The target was a Knr4/Smi1-like domain-containing protein from Hyalangium minutum.

Target sequence: MPAMPSLPGLDLLIKTCRHHGLPLELSPPLPTAPKAGELLLAQPLDPMLAALYQRTADASLGPFSVFRLDAEPHGFIQENEYFKRDGEEPFRSTHLFAKETGFSYYFGTVPELADSTGLQPIVYIAYYPAEVYGIPIASNLDRFFALYSRYLERMAVDPEYLETGTPEITFPWEMAQQVAEDSPLVALMRAGRFTHLLNDYHGARKWVTNVLSTLM

Starting minibinder sequence: MDLIQLVRRALRKKGYYMKVFIDYEYGGPMFIVYDKKKDEFYLIPEENLEELLFKLEDDLELEVMKKIPDEDKEKAKEIFENADSYYFIFFFN

Predicted starting complex, target first:
């Protein structure tokens, strides 16, 4: 059995949270944690997400929280069962693993887009009445953690954040250049592999165009 | 950024916190806003979000936000605490 993937991006994110005094809580792992590729709700679990659950049962990482695997009513299974109830995108094709604390913005893996090693890309998902869409932000979970760490470093020194607690920069929208550094993600974007997740919403389509334009 | 994110950011800068919930009497989503400074709650329908953003950015009066009466404050607090959640909360009925 291959070794569990390391998560240096998560380690960086933890360091960033600790350094800037941002929320940081990691609970002990469950006695039994799911394995990479295990079918949860008929979709294979991302190997890096499996590695995350070997380290912690749930987490608060700055402004977002990782779902607890076994919790009701707001755990990983319950959230995904709820959002998959109508068979609609972007929920049908994703495993939601986290949300922005206190808001209806989620992060998910996309099992159908797994690479040859099983690593799944990451999408940022909005679920609000007029604003349901998913946008790609990283080629795998650990790159997402690294990306988020870079955002938090910018947020933590943002003058508006320091003054009011509300930054001018908002994840992921001001991170297009950093997202574009993710060559495997860019390849998927150019191949149109996320089209069904973008929904017919103006901002989601513009996001992909904006990311790709930074490479010109 | 979507309209909700823009409104939320503009509200936060003035000490307001916005969330969404399902109002069974209205028959759909409503936006509840908490004023932390005054400990007051407001309601905003979706169709007013663009006007609210305009008024927030131009530092105008926010009459589009309808204050929840003080006698309903504890219900408003309960709704706000459970807003952005997937279970429904019946409000004012």
């Amino acid at each position: 059995m291959p070794a569990m993937p390391s998560l240096p991006g998560l380690d960086l994110l933890i360091k960033t949270c600790r350094h800037h005094g941002l929320p940081l809580e990691l609970s002990p792992p469950l006695p039994t944690a799911p394995k990479a590729g295990e079918l949860l709700l008929a979709q294979p679990l991302d190997p890096m997400l499996a590695a995350l659950y070997q380290r912690t049962a749930d987490a608060s990482l700055g402004p977002f929280s990782v779902f607890r695997l076994d919790a009701e009513p707001h755990g990983f299974i319950q959230e995904n069962e709820y959002f998959k109830r109508d068979g609609e995108e972007p929920f049908r094709s994703t495993h939601l693993f986290a949300k922005e604390t206190g808001f209806s913005y989620y992060f998910g893996t996309v099992p159908e887009l797994a690479d040859s090693t099983g690593l799944q890309p990451i999408v940022y998902i909005a679920y609000y009445p007029a604003e349901v869409y998913g946008i790609p932000i990283a080629s795998n979970l650990d790159r997402f953690f690294a990306l988020y760490s870079r955002y938090l470093e910018r947020m933590a020194v943002d003058p508006e954040y320091l003054e009011t607690g509300t930054p001018e920069i908002t994840f992921p929208w001001e991170m297009a250049q950093q997202v574009a550094e993710d060559s495997p993600l860019v390849a998927l974007m150019r191949a149109g592999r996320f089209t069904h997740l973008l929904n017919d919403y103006h901002g989601a389509r513009k996001w992909v165009t904006n990311v790709l334009s930074t490479l010109m | 950024m979507d309209l909700i994110q823009l409104v939320r950011r503009a509200l936060r800068k003035k000490g307001y916190y916005m969330k969404v919930f399902i109002d069974y009497e209205y028959g759909g989503p409503m936006f509840i806003v908490y004023d932390k400074k005054k400990d007051e709650f407001y309601l905003i329908p979706e169709e007013n979000l663009e006007e609210l953003l305009f008024k927030l950015e131009d530092d105008l009066e926010l009459e589009v936000m309808k204050k929840i009466p003080d006698e309903d404050k504890e219900k408003a607090k309960e709704i706000f605490e459970n807003a952005d959640s997937y279970y429904f909360i019946f409000f004012f009925n």

All structures and binding effects described here were computational predictions, with no experimental measurements behind them.

## Candidate 1: I4V

I4V, in the binder's first helix, was predicted to be neutral. Ile4 had rested against target Tyr128 and Glu131, and the smaller valine kept only Tyr128. Elsewhere, binder Glu46 gained a hydrogen bond to the backbone of target Ala130. The starting design remained the parent.

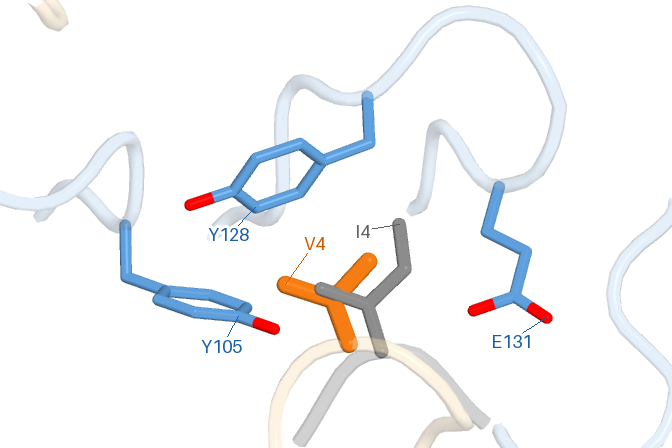
I4V near target Tyr128 and Glu131, with the old side chain gray, the new one orange and target residues blue. The close-ups each come from a single predicted structure, whose polar contacts are dashed; a bond that most other predictions lack is treated as absent in the text.

## Candidate 2: D2E and P29S

With the loop mutations D2E and P29S, the modelled interface deteriorated. Binder Asp2 had hydrogen-bonded to target Tyr105 and Tyr133, while binder Pro29 lay against target Pro129. The candidate could not be placed reliably. A longer acid might have overshot the tyrosines, but the two mutations were not separated.

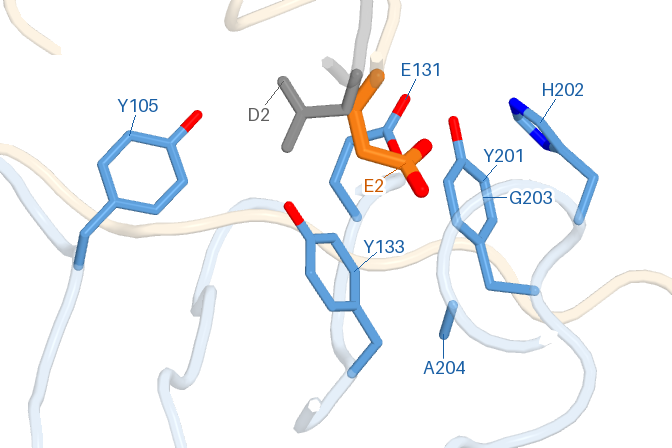
D2E, overlaid on the parent's pose, near target Tyr105 and Tyr133.

## Candidate 3: R12M and D84N

R12M and D84N left predicted binding essentially unchanged. In the first helix, Met12 kept arginine's contact with target Thr166 and added Glu160. Loop residue Asn84 touched target Thr101, giving up aspartate's contacts with Phe103 and Tyr128, including a hydrogen bond. The binder shifted, and gains and losses may have cancelled. Neither mutation was retained.

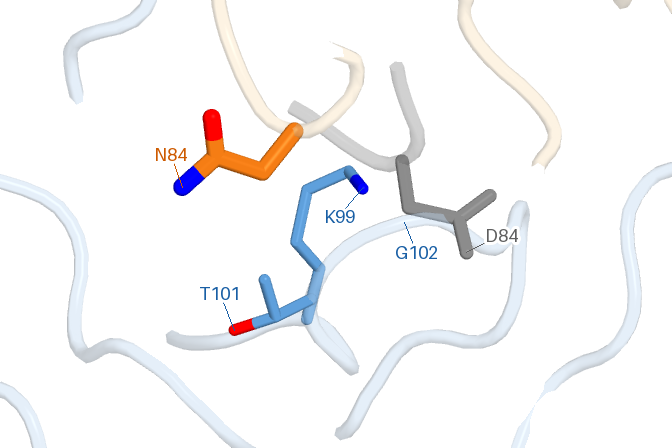
D84N near target Thr101 and Gly102, with the parent overlaid on the new pose.

## Candidate 4: Q5N

Q5N underperformed in silico. From the first helix, Gln5 had leaned on target Tyr105 and hydrogen-bonded to Tyr124 and Trp173. Asparagine offers the same amide on a chain one carbon shorter, so the lack of a dependable binding mode suggested that reach mattered.

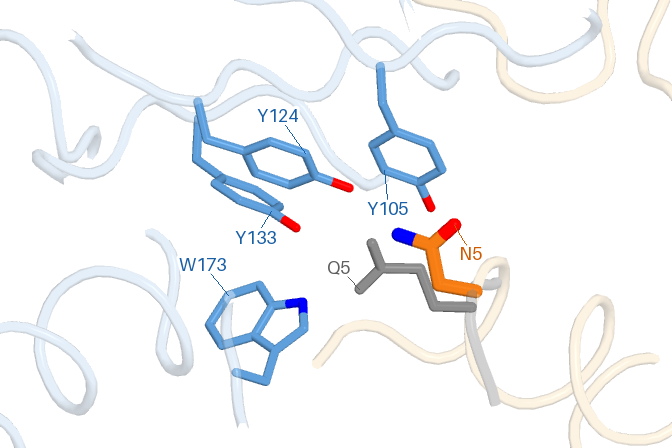
Q5N, overlaid on the parent's pose, near target Tyr124 and Trp173.

## Candidate 5: K13Q

K13Q was predicted to be deleterious. Lys13, further along that helix, had touched target Glu160 and formed a salt bridge with Glu168. Neutral glutamine cannot supply that charge pairing, which may explain why the candidate's position became uncertain.

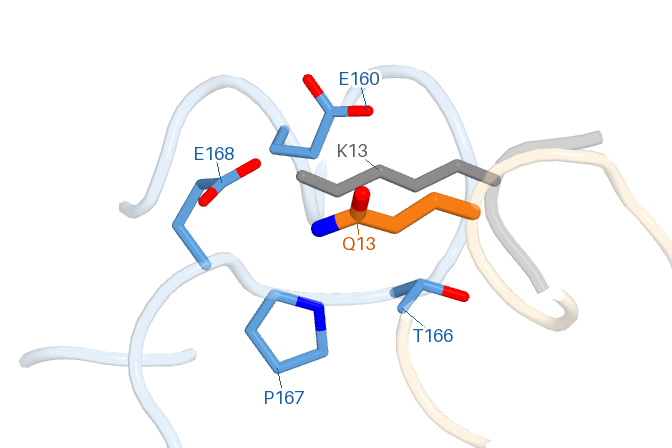
K13Q, overlaid on the parent's pose, near target Glu160 and Glu168.

## Candidate 6: L3W and Q5V

L3W with Q5V gave a poorer predicted binder. Binder Leu3 had only grazed target Glu131 and Tyr201, and tryptophan added considerable bulk there. Valine had no side-chain group to replace the hydrogen bonds of Gln5. Either helix mutation could have prevented a well-defined complex.

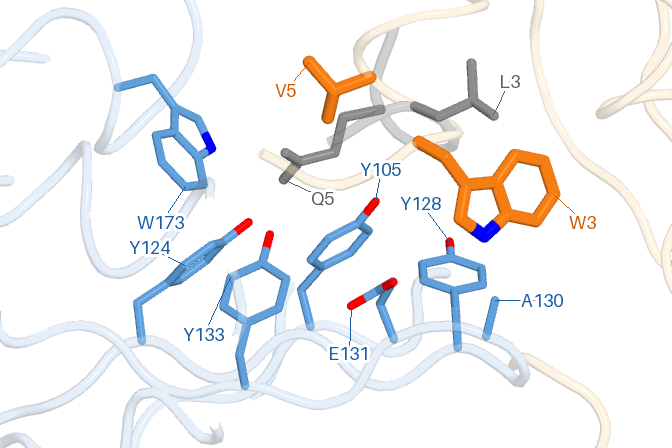
L3W and Q5V near target Tyr124, Glu131 and Trp173.

## Candidate 7: R8M and V20E

The modelled interface improved with R8M and V20E. In the helix, Met8 preserved arginine's contact with target Phe103 but lost its hydrogen bond to Tyr128. On the first strand, Val20 had offered only packing against target Tyr128 and Pro129. Glu20 instead lay against Phe103 and Tyr128 and hydrogen-bonded to Tyr128 and to both the side chain and backbone of Ser104.

The binder also shifted, linking its Met1 backbone to target Tyr201. A carboxylate accepting several hydrogen bonds was a plausible source of the gain, although neither mutation was tested alone. This candidate became the parent.

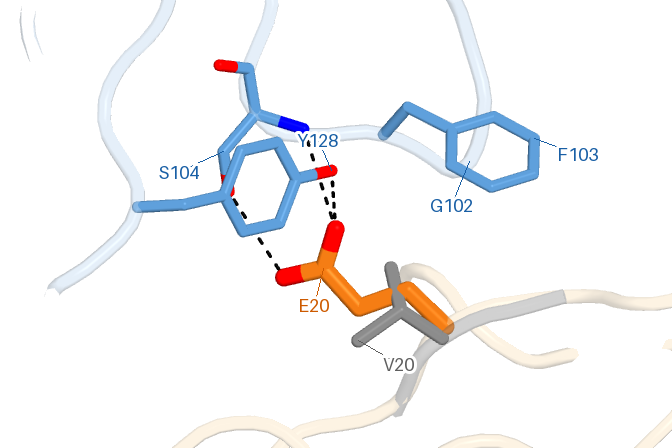
V20E near target Ser104 and Tyr128, with the previous parent overlaid on the new pose.

## Candidate 8: Q5N

On the new parent, Q5N was predicted to destabilize the complex severely. Binder Gln5 had kept its bonds to target Tyr124 and Trp173 and now also touched Thr170. The shorter amide again yielded no trustworthy placement, reinforcing the inference about length.

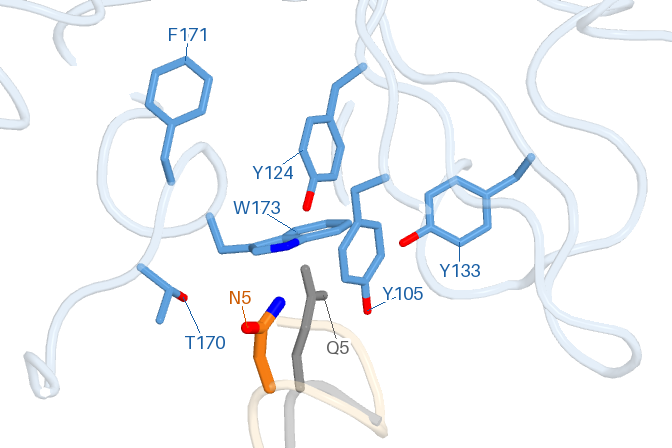
Q5N near target Tyr124, Thr170 and Trp173.

## Candidate 9: D2Y and P29Y

D2Y and P29Y together made a far poorer predicted binder. Binder Asp2 had been nestled among target Tyr105, Glu131, Tyr133 and Tyr201, and binder Pro29 against target Tyr128 and Pro129. Large rings might have crowded either site, but the model was too uncertain to show which.

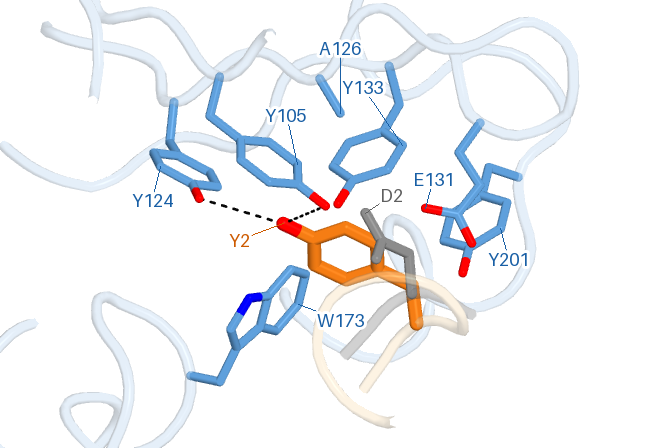
D2Y near target Tyr105, Tyr133 and Tyr201.

## Candidate 10: K36E and E46I

K36E with E46I performed on a par with the parent in silico. Binder loop position 36 made no lasting target contact with either charge. In the second helix, Ile46 kept glutamate's contact with target Pro129 and added Tyr128, but lost the hydrogen bond to the Ala130 backbone. The exchange appeared roughly even, and the parent was kept.

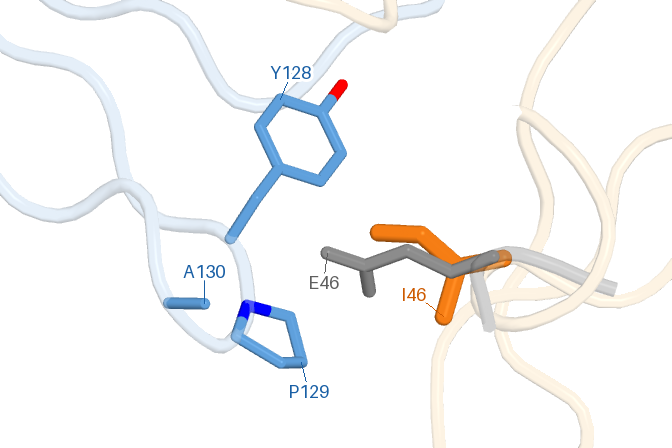
E46I near target Tyr128, Pro129 and Ala130.

## Candidate 11: Q5R and K36I

Q5R and K36I were predicted to be deleterious. Binder position 36 still had no persistent contact. Arg5 abandoned glutamine's bonds to target Tyr124 and Trp173, forming a salt bridge with Glu100 and touching Phe103 and Thr166. As the binder moved, its Arg9 paired with target Glu160 and its Met1 lost the bond to target Tyr201. The new salt bridges apparently did not compensate for the lost hydrogen bonds.

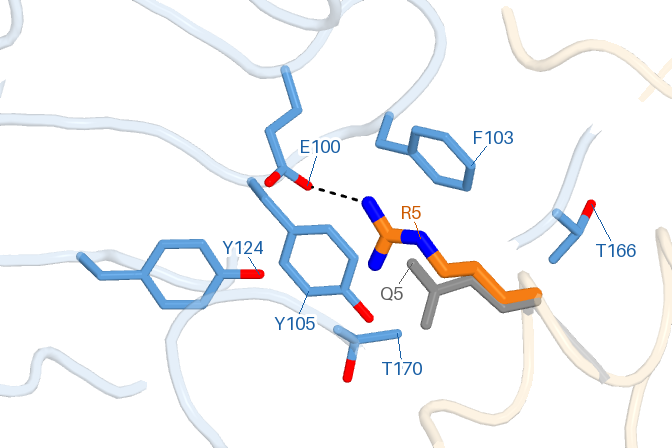
Q5R near target Glu100 and Tyr124, with the parent overlaid on the new pose.

## Candidate 12: D2A

D2A underperformed badly in silico, leaving the binder's location unresolved. Alanine removed the carboxylate that had bonded to target Tyr105 and Tyr133. It also removed a like charge beside target Glu131, but those hydrogen bonds seemed to outweigh any repulsion. This single mutation isolated the importance of binder Asp2.

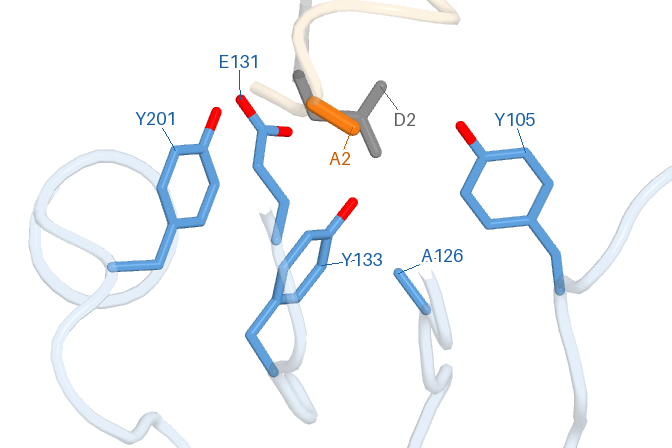
D2A, overlaid on the parent's pose, near target Tyr105, Glu131 and Tyr133.

## Candidate 13: R12G

R12G was predicted to stabilize the complex greatly. Binder Arg12 had rested on target Thr166, whereas glycine only brushed Thr164 and Thr166. Elsewhere, binder Phe31 gained contact with target Phe103.

These contacts did not fully explain so large a gain. Removing a long side chain may have let the helix settle more comfortably, consistent with the lack of benefit when methionine, also long, was tried alongside D84N. The glycine candidate became the parent.

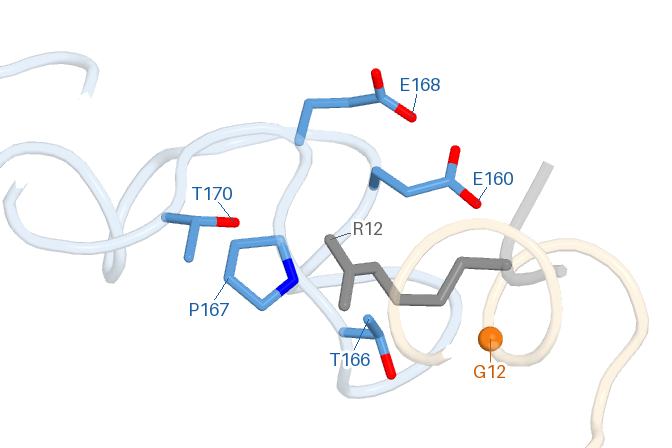
R12G near target Thr166 and Glu168.

## Candidate 14: I4G and F92Y

The modelled interface deteriorated sharply with I4G and F92Y, and no credible docking emerged. Binder Ile4 had sat against target Phe103 and Tyr128, while Phe92, in a binder loop, had no regular target contact. Glycine removed hydrophobic packing and can weaken a helix, making I4G the likelier cause, though this was not isolated.

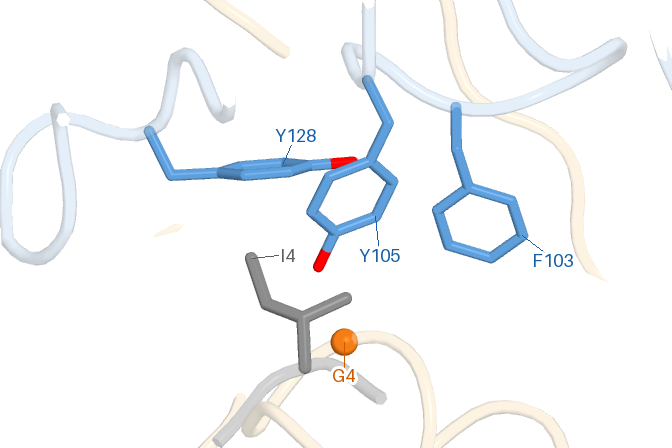
I4G near target Phe103, Tyr105 and Tyr128.

## Candidate 15: I4F

I4F produced a poorer predicted binder. Phenylalanine retained isoleucine's contacts with target Phe103 and Tyr128 and added Tyr105, but binder Phe31 lost touch with target Phe103. The ring may have been too bulky, gaining a contact at a neighbor's expense.

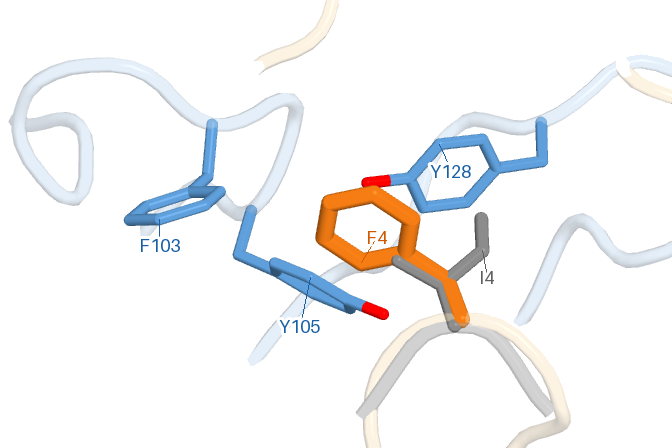
I4F near target Phe103, Tyr105 and Tyr128.

## Candidate 16: I4V and E46Y

I4V with E46Y outperformed the parent in silico. Binder Val4 kept the contacts with target Phe103 and Tyr128 and added Tyr105. Binder Tyr46, like glutamate before it, lay against target Tyr128 and Pro129, but also hydrogen-bonded to Glu131. Binder Pro29 gained contact with target Tyr128.

Tyrosine combines a packing surface with a hydrogen-bond donor, which may have suited this site better than glutamate or isoleucine. I4V alone had been neutral, but on a different parent, so the credit could not be divided. Both mutations were kept.

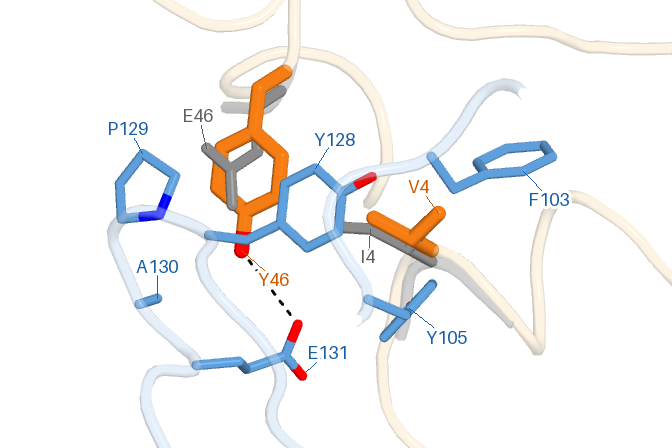
I4V and E46Y near target Phe103, Tyr128, Pro129 and Glu131.

## What the predictions favored

Candidate 16 was the best overall, carrying I4V, R8M, R12G, V20E and E46Y. It was a far better predicted binder than the starting design, with a confidently modelled interface.

Final sequence: MDLVQLVMRALGKKGYYMKEFIDYEYGGPMFIVYDKKKDEFYLIPYENLEELLFKLEDDLELEVMKKIPDEDKEKAKEIFENADSYYFIFFFN

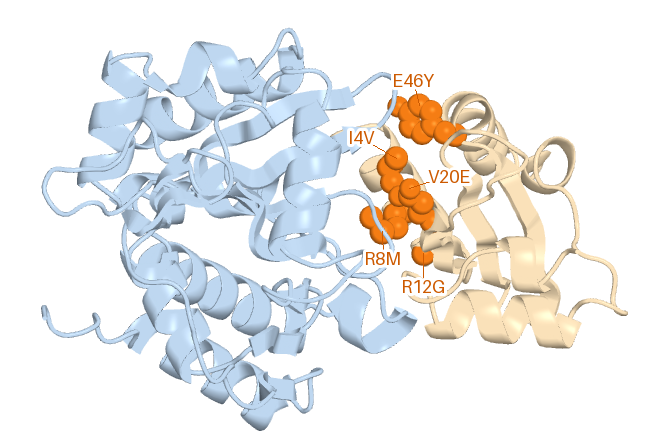
The final complex, with the target pale blue, the binder pale orange and mutated side chains as orange spheres.

The predictions favored polar side chains of the proper reach against the target's aromatic residues: binder Asp2 for target Tyr105 and Tyr133, and binder Gln5 for target Tyr124 and Trp173. They also favored a positive charge at binder position 13, opposite target Glu168. Binder Glu20, bonding to target Ser104 and Tyr128, and binder Tyr46, bonding to target Glu131, each arrived in a beneficial pair of mutations.

Around target Phe103 and Tyr128, the models preferred moderate hydrophobic bulk, with valine or isoleucine at binder position 4, supported by Met8, Pro29 and Phe31. At binder position 12, facing target Thr166, glycine did best. The changes to avoid were replacing the binder's Asp2 or Gln5, neutralizing its Lys13, restoring arginine at position 12, and giving position 4 a phenylalanine or, probably, no side chain at all.